# Swapping side chains on a minibinder for an ArsR family regulator

The target is an ArsR family transcriptional regulator from Pseudomonadota.

Target sequence: MNGAVIYAKTRKGLEELTHRTAAVPQKVRSILILVDGKTRCSELLQKCSFISECKEHLEWLERNGLIEAVGTTNAPGAIASDAPPIPSQAPVTISPKKALIQLAQELLGAHSGAVVQRLQDSGDEHDALVQTLERCHKLIRLSIDEKKAEQFRQRGSALLAQD

Starting minibinder: SNKFMKEVLLYLYKDFRKELRKKLKGKGLSKSEFARILFREFLRALKKNGLYELLDFVVDNVDNDYFEDDEDIERFIRSF

Here is the predicted structure of the unmutated complex.
């Protein structure tokens, strides 16, 4: 199985999810749900490592026409990177969102992925970042470390207060 | 898609609970002690495996992260 291949659900796969037939056991059905058309196979196998025999089940899904290869990802995807006009003439400073991402990477290291992704998905305005900060605090507290969660909240709030 | 996310979460939770119960057999944990370890370790497993969308879904919906029993956690996930 090629780790660079991206799989997507076929129409047959989508119909199987909708109709909940008894032909697909719940374990295999859960793997089918995780196939999203955007994740390379190597990353999908990591996500499915919870589930025993995930590789074998993915192969079964492909063999039975429930998923199909839709591409490979040797290069970054379509990055819509029109360089718009340089935004404001404001001094070149790290934006509050960037500062929060750097803080998360500093405090959490290898554990920062979920927090960084959530910060990247946040809006840029102050109220959105304050709300995202509290959500990140909760995420860190519940899934990483309570002491680091409080450090992130305290230092992150100070970063947002500078604006 | 909340229906499918709930479905995957329930499967993963039940499988994780079964395996964790085996690992902690004989440790003399109360129901609430087991439930707290289970919830925390389940979220850590979601994070470790890169299941961030599922992790975010759980975290965003939990108001109170202490549970008296592992069945309370299951009921919480079913309420999504």
């Amino acid at each position: 199985m090629n780790g660079a291949v991206i799989y997507a659900k076929t129409r047959k796969g989508l119909e199987e999810l909708t109709h909940r037939t008894a032909a697909v056991p719940q374990k295999v059905r859960s793997i089918l749900i995780l196939v999203d058309g955007k994740t390379r196979c190597s990353e999908l196998l990591q996500k499915c490592s919870f589930i025993s025999e995930c590789k074998e089940h993915l192969e079964w899904l492909e063999r039975n026409g429930l998923i199909e290869a839709v591409g490979t990802t040797n290069a970054p995807g379509a990055i819509a990177s029109d360089a718009p006009p340089i935004p404001s003439q404001a001094p070149v400073t790290i934006s509050p969102k960037k500062a929060l991402i750097q803080l998360a990477q500093e405090l959490l290291g290898a554990h920062s992925g979920a927090v960084v992704q959530r910060l990247q998905d946040s809006g840029d305005e102050h109220d959105a970042l304050v709300q995202t900060l509290e959500r990140c605090h909760k995420l860190i507290r519940l899934s990483i470390d309570e002491k680091k969660a409080e450090q992130f909240r305290q230092r992150g709030s100070a970063l947002l207060a500078q604006d | 898609s909340n229906k499918f996310m709930k479905e995957v979460l329930l499967y993963l939770y039940k499988d994780f609970r079964k395996e964790l119960r085996k690992k902690l057999k004989g440790k003399g944990l109360s129901k609430s002690e087991f439930a707290r370890i289970l919830f925390r370790e389940f979220l850590r497993a979601l994070k470790k495996n890169g299941l961030y969308e599922l992790l975010d879904f759980v975290v965003d919906n939990v108001d109170n992260d202490y549970f008296e029993d592992d069945e309370d956690i299951e009921r919480f996930i079913r309420s999504f």

Every structure and binding outcome here is computed, and none has been measured.

## Candidate 1

Q: What does E7→Y + K47→P do to the starting binder?

A: It is predicted to destabilize the complex severely, leaving no reliable pose. E7, in the binder's first helix, forms salt bridges with target R20 and R29 and hydrogen-bonds to Q26. Binder K47, in the second helix, hydrogen-bonds to target H111. Tyrosine removes a complementary charge and proline tends to break helices, so either could be responsible.

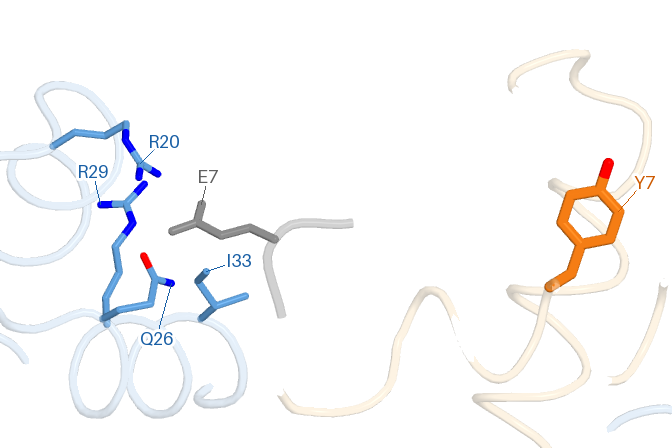
E7→Y overlaid on the earlier pose, with the old side chain gray, the new one orange, and target R20, Q26, R29 and I33 blue. In every panel, a dashed line is a polar contact in that particular model; some don't hold up in repeat predictions, and the text doesn't count them.

## Candidate 2

Q: How does V8→A fare in the first helix?

A: This is a much poorer predicted binder. Valine rests against target S30 and I33, and alanine offers less nonpolar surface. With no dependable pose for the variant, the size of the drop is unexplained.

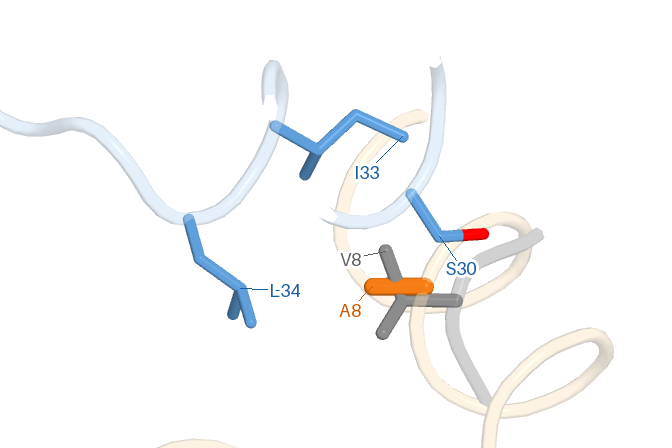
V8→A beside target S30, I33 and L34.

## Candidate 3

Q: What about V59→A in the third helix?

A: The swap is expected to reduce affinity. Alanine keeps the backbone hydrogen bond to target K138 and still touches L139, but loses valine's packing against K138 and L142. Binder L46 also loses contact with target F50. Thinner packing may be the cost in this setting.

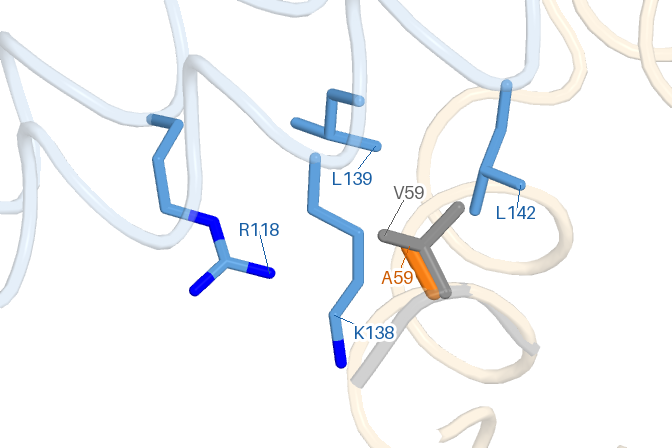
V59→A with target R118, K138, L139 and L142.

## Candidate 4

Q: What happens with L46→Y + D65→W?

A: Predicted binding diminishes sharply, and the binder cannot be placed reliably. In the baseline, second-helix L46 meets target F50, while loop residue D65 pairs with target R141 and touches L142. The aromatic rings may crowd these sites, and tryptophan cannot replace the salt bridge, but the two effects are inseparable here.

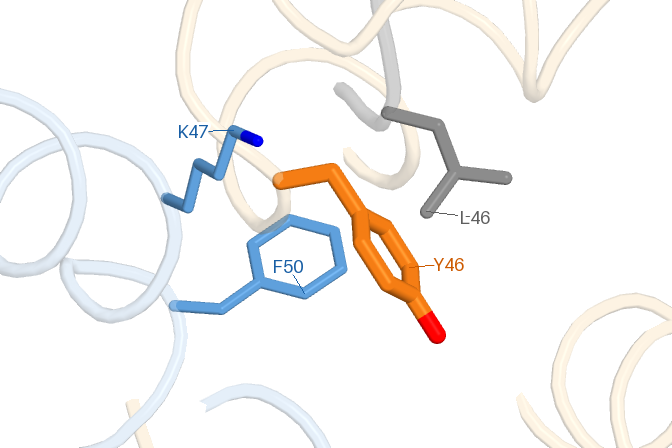
L46→Y overlaid on the earlier pose, near target K47 and F50.

## Candidate 5

Q: Where does N49→E + V59→L leave the design?

A: The pair is expected to reduce affinity greatly, with no trustworthy pose. Binder N49 ends the second helix and hydrogen-bonds to target S49; glutamate is longer, charged and lacks the amide donor. Leucine changes the shape presented to target K138, L139 and L142. Neither swap can be singled out.

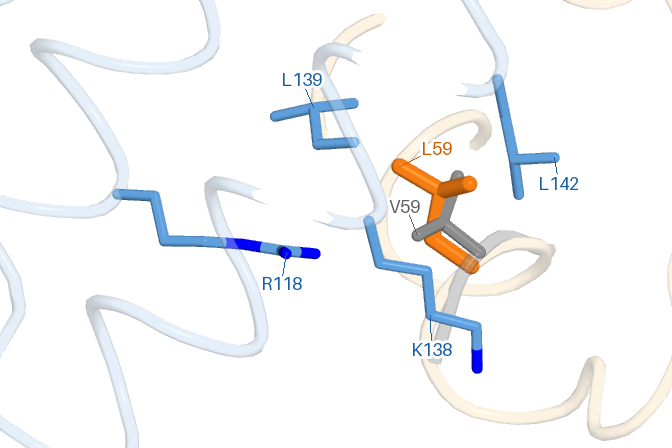
V59→L overlaid on the earlier pose, among target R118, K138, L139 and L142.

## Candidate 6

Q: How does V8→L compare with the baseline?

A: It is a poorer predicted binder. Leucine still meets target S30 and I33 and also reaches L34. The contacts alone do not explain the loss, though the larger side chain may fit less comfortably.

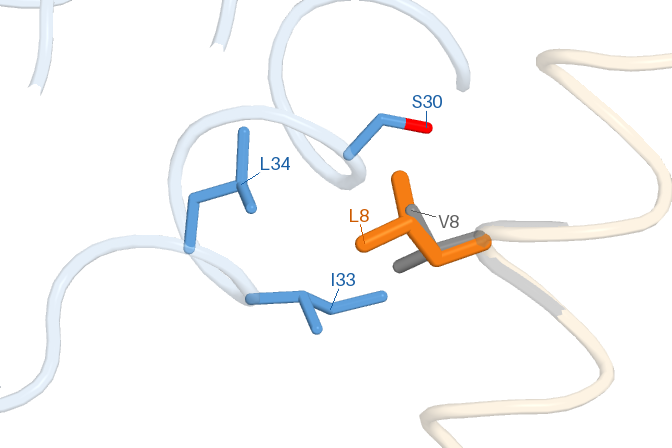
V8→L against target S30, I33 and L34.

## Candidate 7

Q: What is the effect of E7→D?

A: It is predicted to destabilize the complex strongly, and no convincing pose emerges. Aspartate keeps the charge but is one carbon shorter. Glutamate's length probably matters for reaching target R20, R29 and Q26 while lying against I33.

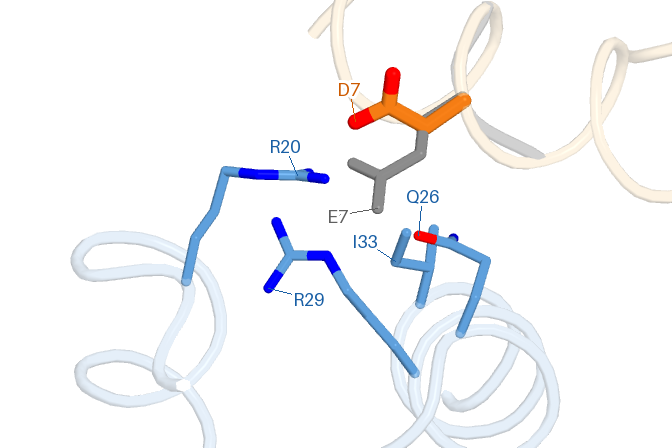
E7→D overlaid on the earlier pose, with target R20, Q26, R29 and I33.

## Candidate 8

Q: What does L43→Q do in the second helix?

A: Expected affinity falls steeply, and the binder's placement becomes uncertain. L43 sits against target L142, a nonpolar pairing. Glutamine is similar in size, but its polar amide is probably a poor partner for that leucine.

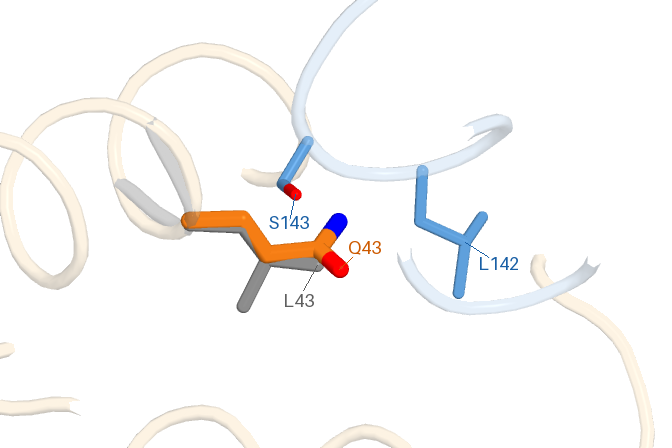
L43→Q overlaid on the earlier pose, beside target L142 and S143.

## Candidate 9

Q: How does K47→R + V59→A turn out?

A: The combination is predicted to boost binding and becomes the baseline. Like lysine, arginine hydrogen-bonds to target H111 and lies against S143 and I144. Its broad guanidinium group can do more, and the side chain now also packs against H111 and hydrogen-bonds to the S143 backbone. A59 makes the same reduced contacts as in candidate 3. Since V59→A alone was unfavorable, arginine probably supplies the gain. Both swaps carry forward.

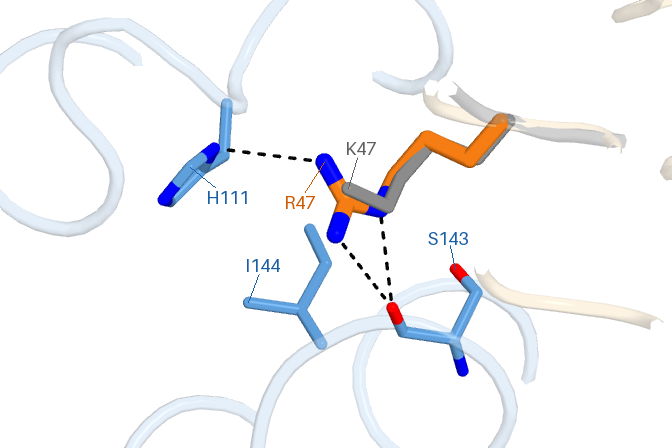
K47→R with target H111, S143 and I144.

## Candidate 10

Q: What follows from D15→Y + L51→V?

A: Together they are predicted to diminish binding. In the first helix, tyrosine packs against target F50, which aspartate only grazed. In the loop, the smaller valine keeps leucine's contact with target K47, and binder E53 gains a salt bridge to that lysine. These contacts do not account for the decline.

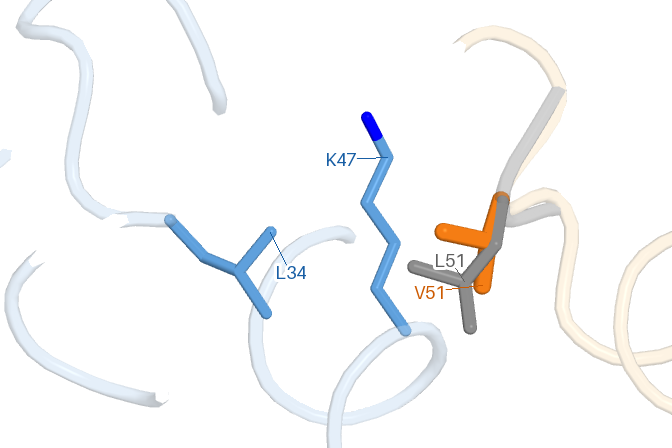
L51→V near target L34 and K47.

## Candidate 11

Q: What does D60→W do in the third helix?

A: It is predicted to destabilize the complex. Tryptophan spreads over target R118, R135, C136 and L139 and makes a backbone hydrogen bond to R135, but gives up salt bridges to both arginines. Binder A59 and V62 gain packing, while binder R44 loses its contacts with target S143 and I144, and binder R47 its hydrogen bond to H111. The added packing apparently cannot repay these losses.

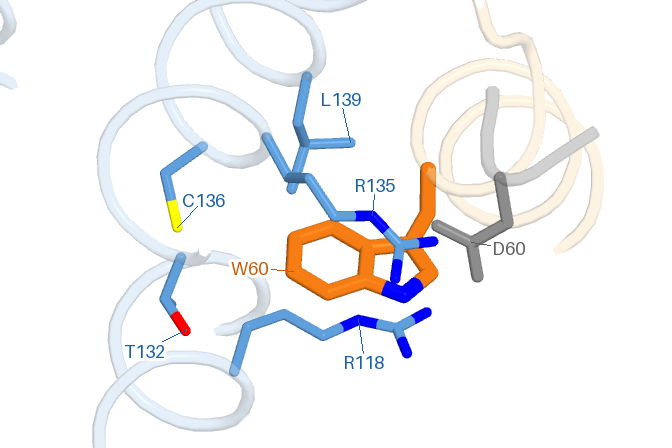
D60→W among target R118, T132, R135, C136 and L139.

## Candidate 12

Q: And D56→S + D60→N, both in the third helix?

A: The result is a far poorer predicted binder. D56 had a salt bridge to target R118 and packed against R118 and L139, whereas serine only brushes A114 and Q117. N60 hydrogen-bonds to R118 and, through the backbone, to R135, but forms no salt bridges. Losing both charges beside these arginines may be the cause, as may serine's short reach.

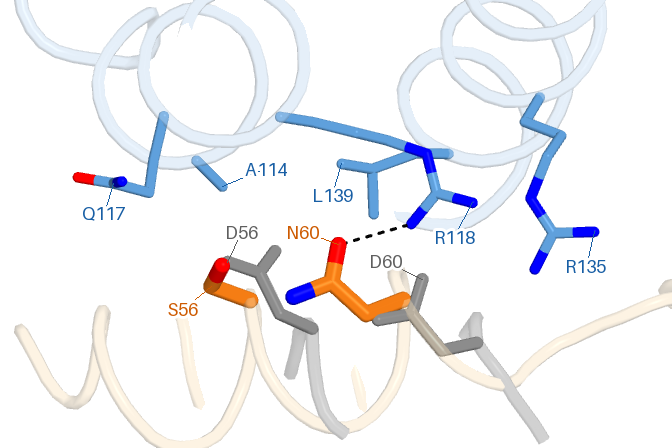
D56→S + D60→N with target A114, Q117, R118, R135 and L139.

## Candidate 13

Q: How does the interface respond to L43→F?

A: A large reduction in affinity is expected. Phenylalanine keeps the contact with target L142 and adds S143, so missing contacts are not the explanation. A rigid ring may suit this spot less well than an aliphatic chain.

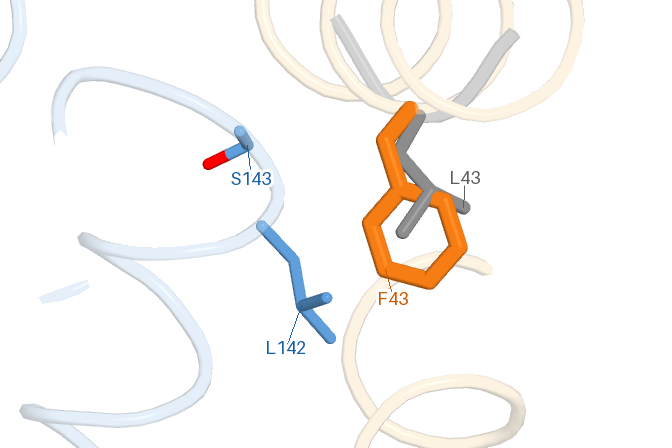
L43→F against target L142 and S143.

## Candidate 14

Q: What comes of V8→A + L43→M?

A: Predicted binding is essentially unchanged, and the baseline stays. Alanine keeps target I33 but loses S30, which binder Y11 now touches. Methionine reaches target L142 and S143, as phenylalanine did, but with a flexible chain. V8→A was very costly in candidate 2, so its effect seems to depend on context; methionine or the newer baseline could be compensating.

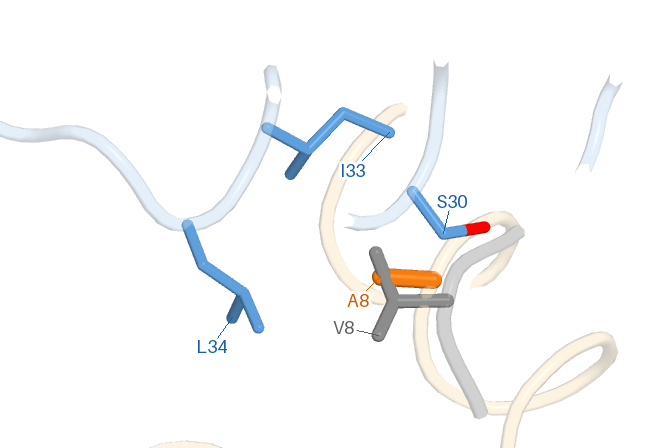
V8→A alongside target S30, I33 and L34.

## Candidate 15

Q: What does D56→N change?

A: It is expected to enhance affinity and becomes the baseline. Asparagine still lies against target R118, trading the salt bridge for a hydrogen bond. Binder Y11 gains target S30, while binder positions 56 and 59 both lose L139. The contacts do not clearly explain the gain. Perhaps, with binder D60 already pairing with R118, a neutral partner avoids placing two negative charges close together.

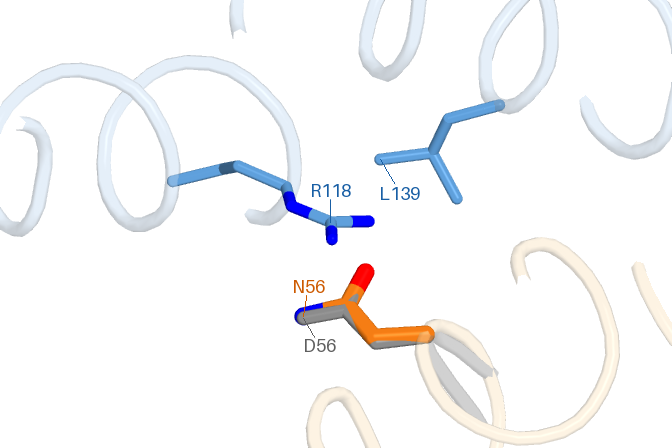
D56→N beside target R118 and L139.

## What this target wants

The best design is candidate 15, carrying K47→R + D56→N + V59→A. It is a much better predicted binder than the start, with a confidently modelled interface.

Final minibinder: SNKFMKEVLLYLYKDFRKELRKKLKGKGLSKSEFARILFREFLRALRKNGLYELLNFVADNVDNDYFEDDEDIERFIRSF

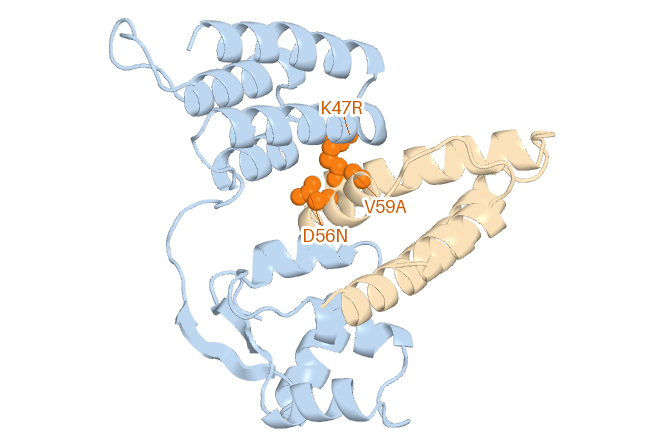
The final complex, with the target pale blue, the binder pale orange, and side chains that differ from the start as orange spheres.

In the binder's first helix, the predictions favor glutamate at 7 to reach target Q26 and R29, and valine at 8 against S30 and I33. Binder F4 adds packing on target L17 and I33, and binder L12, F42, A45 and L46 gather around target F50, though none of these was varied alone.

In the second helix, they favor a nonpolar, non-aromatic side chain at 43 against target L142, and arginine at 47 to engage target H111, S143 and I144. In the third, they favor asparagine at 56 beside target R118, with aspartate at 60 bridging R118 and R135. Alanine at 59 is tolerated alongside binder R47, with no evidence that it helps. Binder D65 keeps its salt bridge to target R141.

The predictions argue against shortening binder E7, putting glutamine or phenylalanine at 43, or removing the charge at 60. They also discourage adding bulk just to gain contacts: leucine at 8, phenylalanine at 43 and tryptophan at 60 each touch more target residues, yet each lowers predicted affinity.